Student: A lone proline, near where a strand gives way to a helix, marks this site on the bacterial toxin RelG. The binder is a nanobody.

The target sequence is: MAWRAELSPRALKQLSKLDKPTARRIIDYLRETASGEDPRSRGKGLTGNLAGLWRYRVGNYRIIASIEDDELLILAINIDHRSRIYR

The starting binder is: QVQLVESGGGLVQPGGSLRLSCAASGFTFEYRAMNWVRQPPGKGLEWVSGISDDGNTTTYADSVEGRFTIIRDNDKKMVYLQMTSLKTEDTAVYYCAREGYEIGDDGSETITVEGQGTQVTVSS

Structure prediction before any mutation:
Amino acid sequence: MAWRAELSPRALKQLSKLDKPTARRIIDYLRETASGEDPRSRGKGLTGNLAGLWRYRVGNYRIIASIEDDELLILAINIDHRSRIYR
Amino acid sequence: QVQLVESGGGLVQPGGSLRLSCAASGFTFEYRAMNWVRQPPGKGLEWVSGISDDGNTTTYADSVEGRFTIIRDNDKKMVYLQMTSLKTEDTAVYYCAREGYEIGDDGSETITVEGQGTQVTVSS
Repeated sequence: MAWRAELSPRALKQLSKLDKPTARRIIDYLRETASGEDPRSRGKGLTGNLAGLWRYRVGNYRIIASIEDDELLILAINIDHRSRIYR
Repeated sequence: QVQLVESGGGLVQPGGSLRLSCAASGFTFEYRAMNWVRQPPGKGLEWVSGISDDGNTTTYADSVEGRFTIIRDNDKKMVYLQMTSLKTEDTAVYYCAREGYEIGDDGSETITVEGQGTQVTVSS
């Protein structure tokens, strides 16, 4: 059973704005997660207005994904910096 | 189950207009860029038009730019293709397709045809 990972247009654009080492870490994380047997073995299910979505963390970045079980697909839809802006 | 159901095709005269519809279900439509592709008689698939997941960016093949308009409605999970000034060379089966950017050793953009298509025939 083989999972795959894809990027939404928004996530692809967000990733393209990151420095290459950071983008590589995020890509490698998603690839590694898809190569496992259970994409939910990492990360956390979200609630509220994001209920049904999944969150992964890579360093200071948060990846929001839609896990599509029927397609064996991890679709990254948002990649943002987990800002610790002190305000 | 992923489904894309195209409709709205028909027989029209050159210069006529048609509006194609694509109803999507079984996947998170609002996170996907969508495309129209077509297959003319006896030929392979030809890309026609694309629209971003939020609907704010549209692209068109040179052969249809100015004549065709792609539209999406994320609440209804619909994609449309408004066709005007139709020419005989627009005769084809038209498919809507999901766009993906697959992560791998050399990530690639894919366009996936999953429906039966809708026939457009432009003939005098």

How should I read what follows?

Tutor: Every structure and binding effect here, however believable, is computed rather than measured. Numbering runs sequentially along each chain, not by an antibody scheme. Each step makes substitutions in the current lead, the best binder so far. Initially that is the starting design, which cannot be placed reliably on RelG.

Student: Is a variant with glycine 100 to asparagine and glycine 104 to tryptophan predicted to bind more tightly?

Tutor: No; predicted binding is weaker. Neither design has a dependable placement, so contacts cannot explain why.

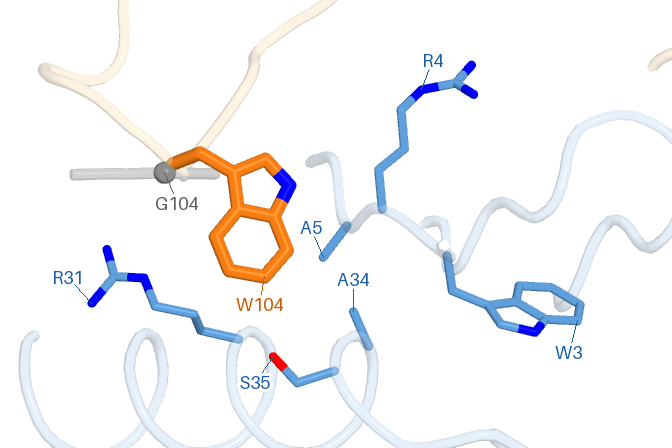
Glycine 104 to tryptophan, with the old residue gray, the new one orange, and target residues including Trp3, Ala5 and Arg31 blue. Each close-up shows one of several predicted models, with close polar atoms joined by dashes; some don't hold up in repeat predictions, and the text doesn't count them.

Student: Could phenylalanine 27 to methionine with tyrosine 101 to leucine weaken the modelled interaction?

Tutor: Yes, it likely does. Again there are no trustworthy contacts to compare, and the starting design stays.

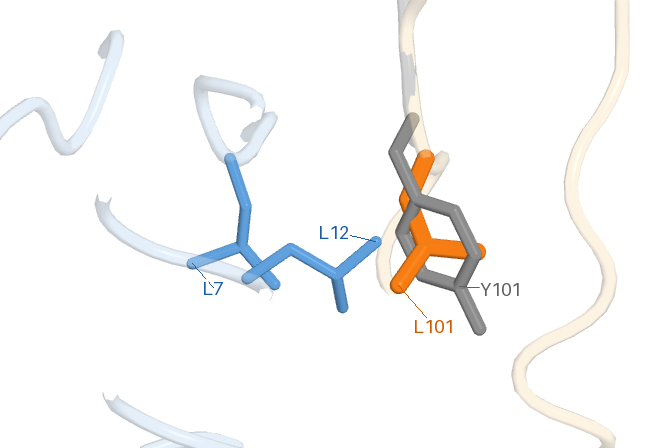
Tyrosine 101 to leucine, with target Leu7 and Leu12.

Student: Does glycine 100 to serine with glutamate 102 to arginine reduce predicted binding?

Tutor: No, predicted binding increases, and this becomes the current lead. The binder now has a definite placement: Ser100 hydrogen-bonds to target Glu6, and Arg102 lies against target Arg4 and Glu6. Removing a negative charge beside Glu6 may help, though neither substitution is tested alone.

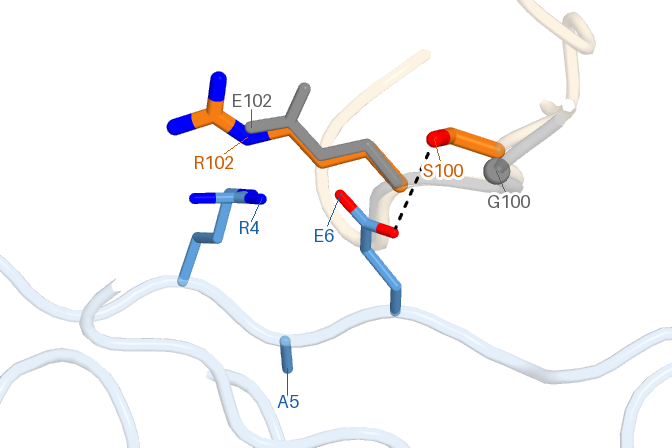
Glutamate 102 to arginine and glycine 100 to serine, with target Arg4, Ala5 and Glu6.

Student: Next to that arginine, binder Ile103 pairs its backbone with target Ala5 and touches Ala5, Leu7 and Leu30. Should arginine 102 to tyrosine with isoleucine 103 to tryptophan tighten binding?

Tutor: No; computed binding is far weaker, and the placement becomes uncertain. Tryptophan may be too bulky where the two backbones meet.

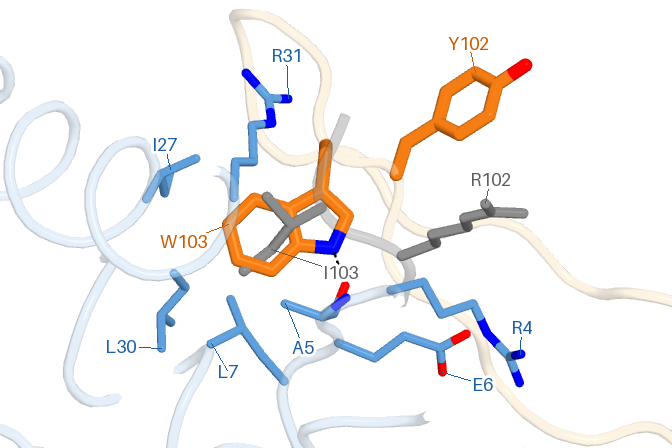
Isoleucine 103 to tryptophan and arginine 102 to tyrosine, with target Arg4, Ala5, Glu6, Leu7 and Leu30.

Student: Binder Arg32 forms a salt bridge with target Glu6 but sits near the target's positive Arg4. Could arginine 32 to tyrosine weaken the interaction?

Tutor: Unlikely; it is predicted to stay similar, so the current lead stands. Tyr32 rests on target Leu75, while binder Thr28 and Asp53 lose their packing against target Glu68 and Pro9, respectively. Less repulsion and a new hydrophobic contact may offset those losses and the missing salt bridge.

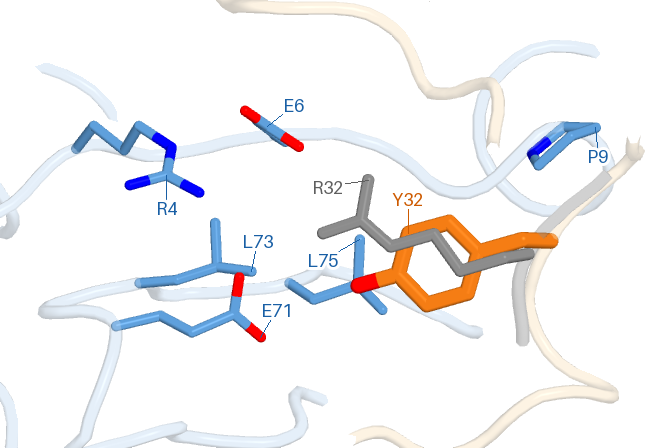
Arginine 32 to tyrosine, with target Arg4, Glu6 and Leu75.

Student: Binder Tyr101 pairs its backbone with target Leu7 and touches Leu7 and Leu12, while Ile103 holds its place by target Ala5. Does tyrosine 101 to leucine with isoleucine 103 to valine reduce predicted binding?

Tutor: Yes, predicted binding falls sharply, and no reliable arrangement remains. Both replacements are hydrophobic but smaller, so size and shape probably matter here.

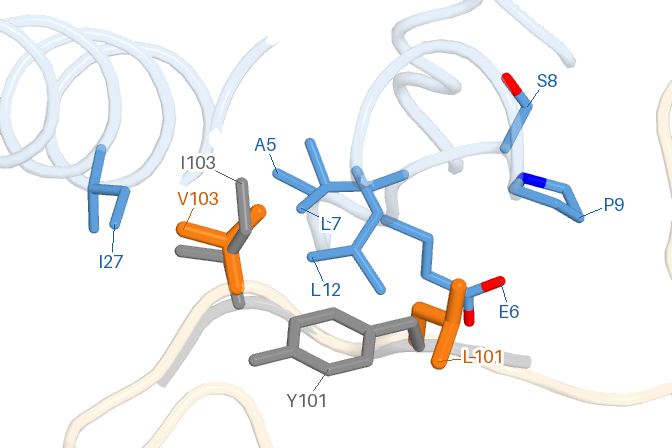
Isoleucine 103 to valine and tyrosine 101 to leucine, with target Ala5, Leu7, Leu12 and Ile27.

Student: Binder Tyr31 covers target Ser66, Leu75 and Ile77, and binder Asp53 meets target Pro9. Is tighter binding expected from tyrosine 31 to tryptophan, aspartate 53 to valine and, beside target Leu7, tyrosine 101 to histidine?

Tutor: No; it is expected to be much weaker, with no clear placement. Polar histidine may suit the target's leucines poorly, but any of the three could be responsible.

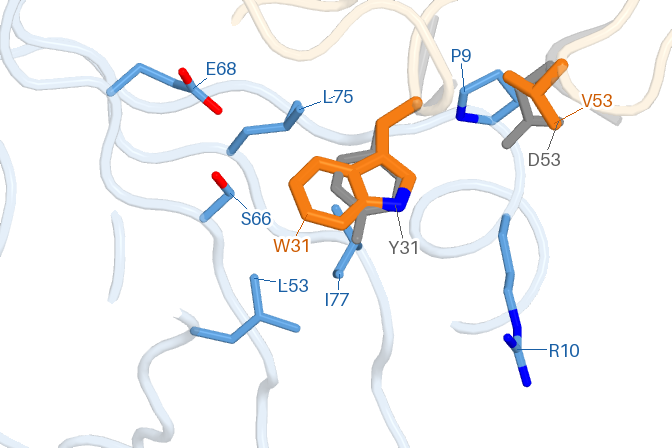
Tyrosine 31 to tryptophan and aspartate 53 to valine, with target Pro9, Ser66, Leu75 and Ile77.

Student: Binder residues 100 to 102 lie along target Arg4, Glu6, Leu7 and Leu12. Could serine 100 to glycine, tyrosine 101 to asparagine and arginine 102 to glutamate weaken the interaction?

Tutor: Yes, the prediction is a large loss, and the binder has no settled position. This undoes the pair that first gave it one, and removes an aromatic ring as well.

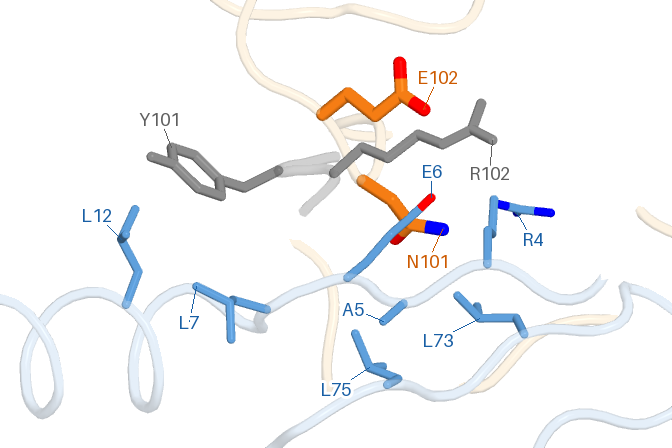
Tyrosine 101 to asparagine and arginine 102 to glutamate, overlaid on the earlier design's pose, with target Arg4, Glu6, Leu7 and Leu12.

Student: Does tyrosine 101 to asparagine alone, at that contact with target Leu7 and Leu12, reduce predicted binding?

Tutor: Yes, predicted binding drops. Asn101 keeps the backbone pairing, touches both leucines and even adds a hydrogen bond to the backbone of target Leu7. Presumably a small amide cannot replace a broad ring on this hydrophobic surface, despite the extra bond.

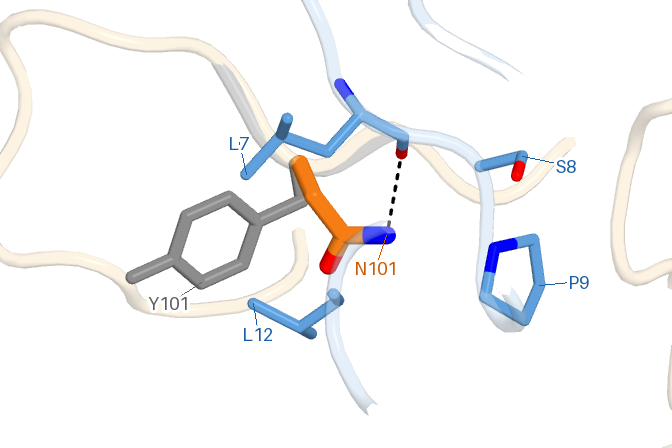
Tyrosine 101 to asparagine, with target Leu7, Ser8, Pro9 and Leu12.

Student: Take tyrosine 31 to asparagine, arginine 32 to lysine and isoleucine 103 to tyrosine, at positions touching target Leu75, Glu6 and Leu30, respectively. Is that variant modelled to bind more tightly?

Tutor: No; modelled binding is far weaker, and its contacts cannot be trusted. Lost packing at 31 or crowding at 103 is plausible, but the effects cannot be separated.

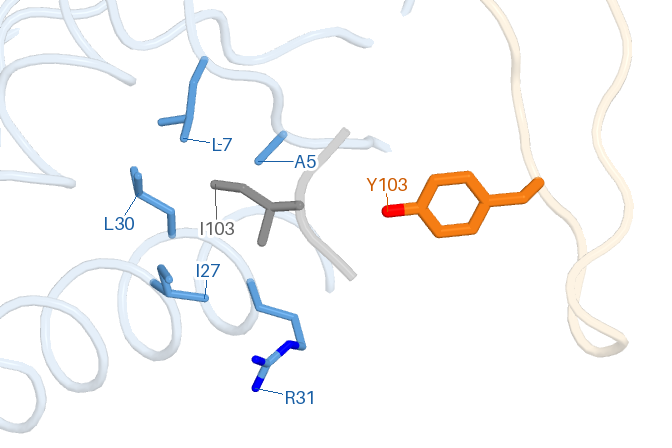
Isoleucine 103 to tyrosine, overlaid on the earlier design's pose, with target Ala5, Leu7, Ile27, Leu30 and Arg31.

Student: Binder Thr28 touches and hydrogen-bonds to target Glu68, while binder Ala33 only grazes target Pro9. Could threonine 28 to serine with alanine 33 to isoleucine weaken the interaction?

Tutor: Unlikely; the pair is predicted to strengthen it, and both carry forward. Ser28 keeps the hydrogen bond and Ile33 sits against Pro9, although binder Ser100 loses its bond to target Glu6. Better coverage of the proline's nonpolar ring may explain the gain, but neither substitution is isolated.

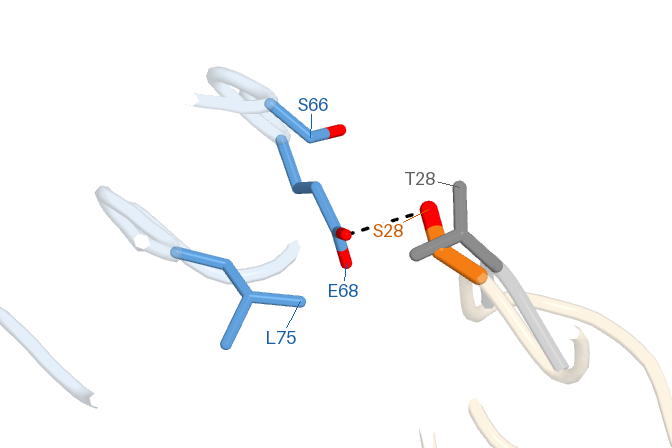
Threonine 28 to serine, with target Ser66, Glu68 and Leu75.

Student: Binder Gly107 makes no lasting contact with the target. Does glycine 107 to isoleucine reduce predicted binding?

Tutor: No, predicted binding rises greatly, making this the current lead. Ile107 nestles against target Leu7, Leu12 and Ile27. Binder Tyr101 now reaches target Pro9, and the backbones of binder Gly104 and Asp105 hydrogen-bond to target Arg31 and Arg24, respectively. The new side chain probably covers an unused hydrophobic patch and steadies the whole loop.

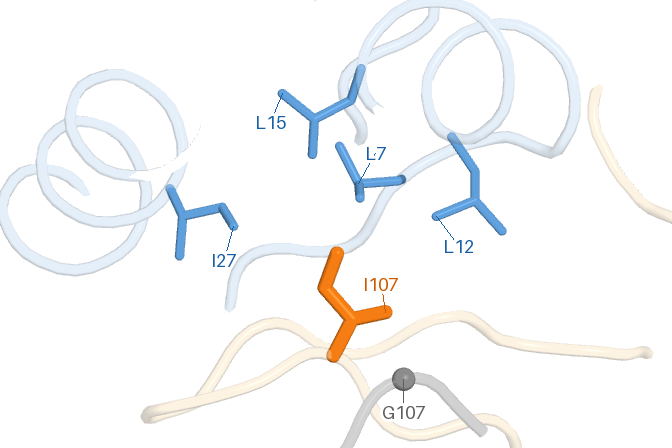
Glycine 107 to isoleucine, with target Leu7, Leu12, Leu15 and Ile27.

Student: Binder Phe27 skims target Glu68 and Glu71, Tyr31 rests on target Leu75 and Ile77, and Ile33 on target Pro9. Should phenylalanine 27 to leucine, tyrosine 31 to phenylalanine and isoleucine 33 to leucine tighten binding?

Tutor: No; computed binding is much weaker. Phe31 and Leu33 keep the same partners, and binder Leu27 and Ser28 gain backbone hydrogen bonds to target Glu68, so the contacts do not explain the loss.

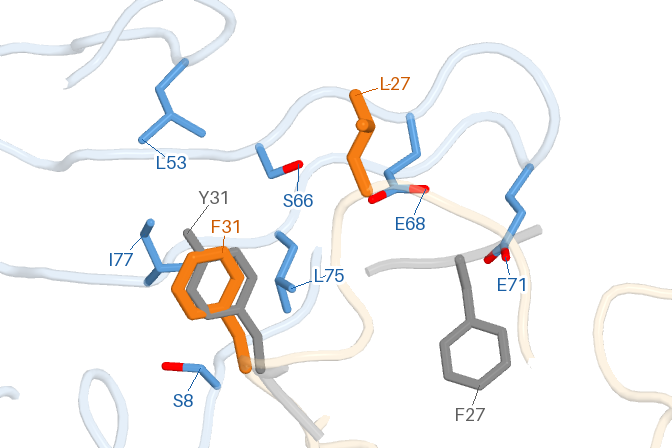
Tyrosine 31 to phenylalanine and phenylalanine 27 to leucine, with target Glu68, Glu71, Leu75 and Ile77.

Student: With those residues unchanged and binder Arg102 still against target Arg4 and Glu6, could phenylalanine 27 to tyrosine, tyrosine 31 to lysine and arginine 102 to tyrosine weaken the interaction?

Tutor: Yes, it is predicted to weaken severely. Tyr27 brushes target Glu71, Lys31 lies on target Leu75 and Ile77, and Tyr102 keeps only target Arg4, while binder Ile103 picks up Glu6. Putting a charge on a hydrophobic patch, or removing one beside Glu6, may be costly.

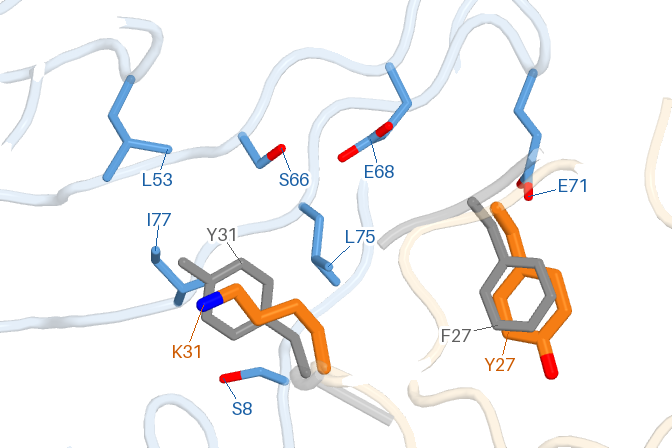
Tyrosine 31 to lysine and phenylalanine 27 to tyrosine, with target Glu68, Glu71, Leu75 and Ile77.

Student: Binder Arg32 still bridges to target Glu6 near Arg4, whereas binder Glu109 and Ile111 have no regular target partners. Do arginine 32 to tyrosine, glutamate 109 to lysine and isoleucine 111 to leucine reduce predicted binding?

Tutor: No, predicted binding increases, and all three enter the current lead. Tyr32 meets target Leu75, while the other two still make no consistent contact. Tyr32 alone makes little difference in the earlier step, so the gain may depend on its companions or on the substitutions kept since.

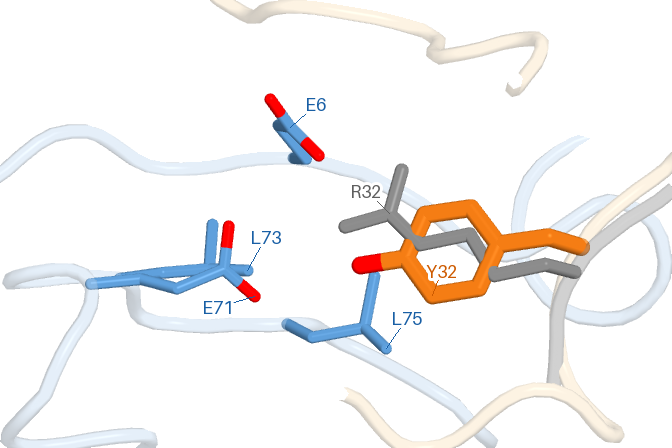
Arginine 32 to tyrosine, with target Glu6, Glu71, Leu73 and Leu75.

Student: Neither Asn56 nor Leu111 of the binder steadily touches RelG. Is tighter binding expected from asparagine 56 to glycine with leucine 111 to isoleucine?

Tutor: No, predicted binding is essentially unchanged, and neither is kept. Both replacements also stay off the target, which probably explains it.

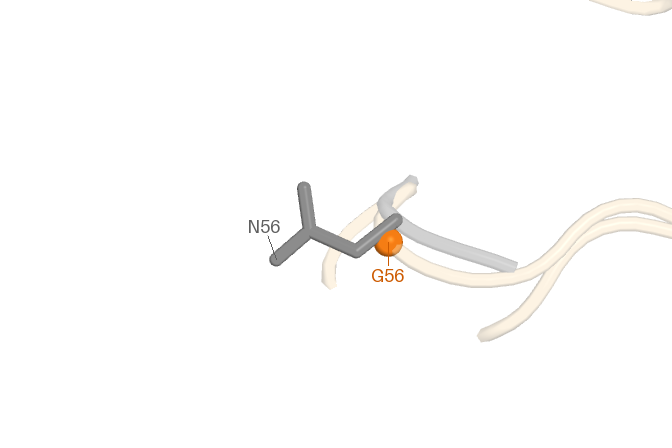
Asparagine 56 to glycine, with no target residue near enough to draw.

Student: Which design comes out best overall?

Tutor: The one carrying Ser28, Tyr32, Ile33, Ser100, Arg102, Ile107, Lys109 and Leu111. It is predicted to bind far better than the start, with a confidently modelled interface.

Its sequence is: QVQLVESGGGLVQPGGSLRLSCAASGFSFEYYIMNWVRQPPGKGLEWVSGISDDGNTTTYADSVEGRFTIIRDNDKKMVYLQMTSLKTEDTAVYYCARESYRIGDDISKTLTVEGQGTQVTVSS

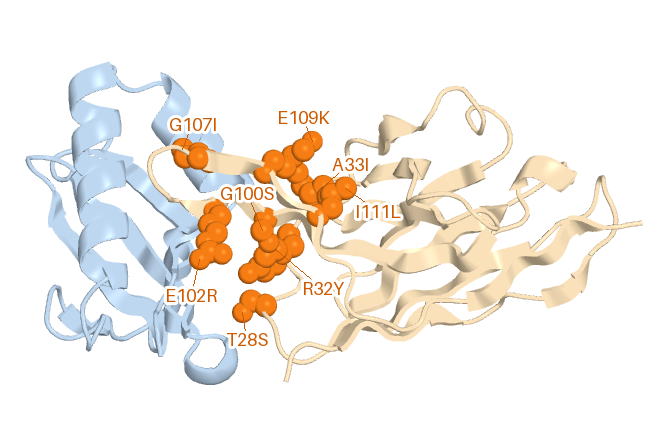
The whole final complex, with the target pale blue, the binder pale orange, and side chains that differ from the start as orange spheres.

Student: What does this target want from a binder?

Tutor: The predictions favor a loop that pairs its backbone with target Ala5 and Leu7 and covers the hydrophobic surface alongside. On the binder, that means tyrosine at 101, isoleucine at 103 and, the clearest single gain, isoleucine at 107. The backbones of Gly104 and Asp105 bond to target Arg31 and Arg24, and binder Asp106 adds a salt bridge to Arg24.

Around that core, they favor arginine at 102 together with serine at 100, tyrosines at 31 and 32 over target Leu75, a small hydroxyl side chain at 28 for target Glu68, and isoleucine at 33 against target Pro9. They disfavor a small polar residue at 101. With less certainty, because these substitutions come in groups, they also argue against resizing Ile103, replacing Tyr31 or Phe27, and putting glutamate or tyrosine at 102.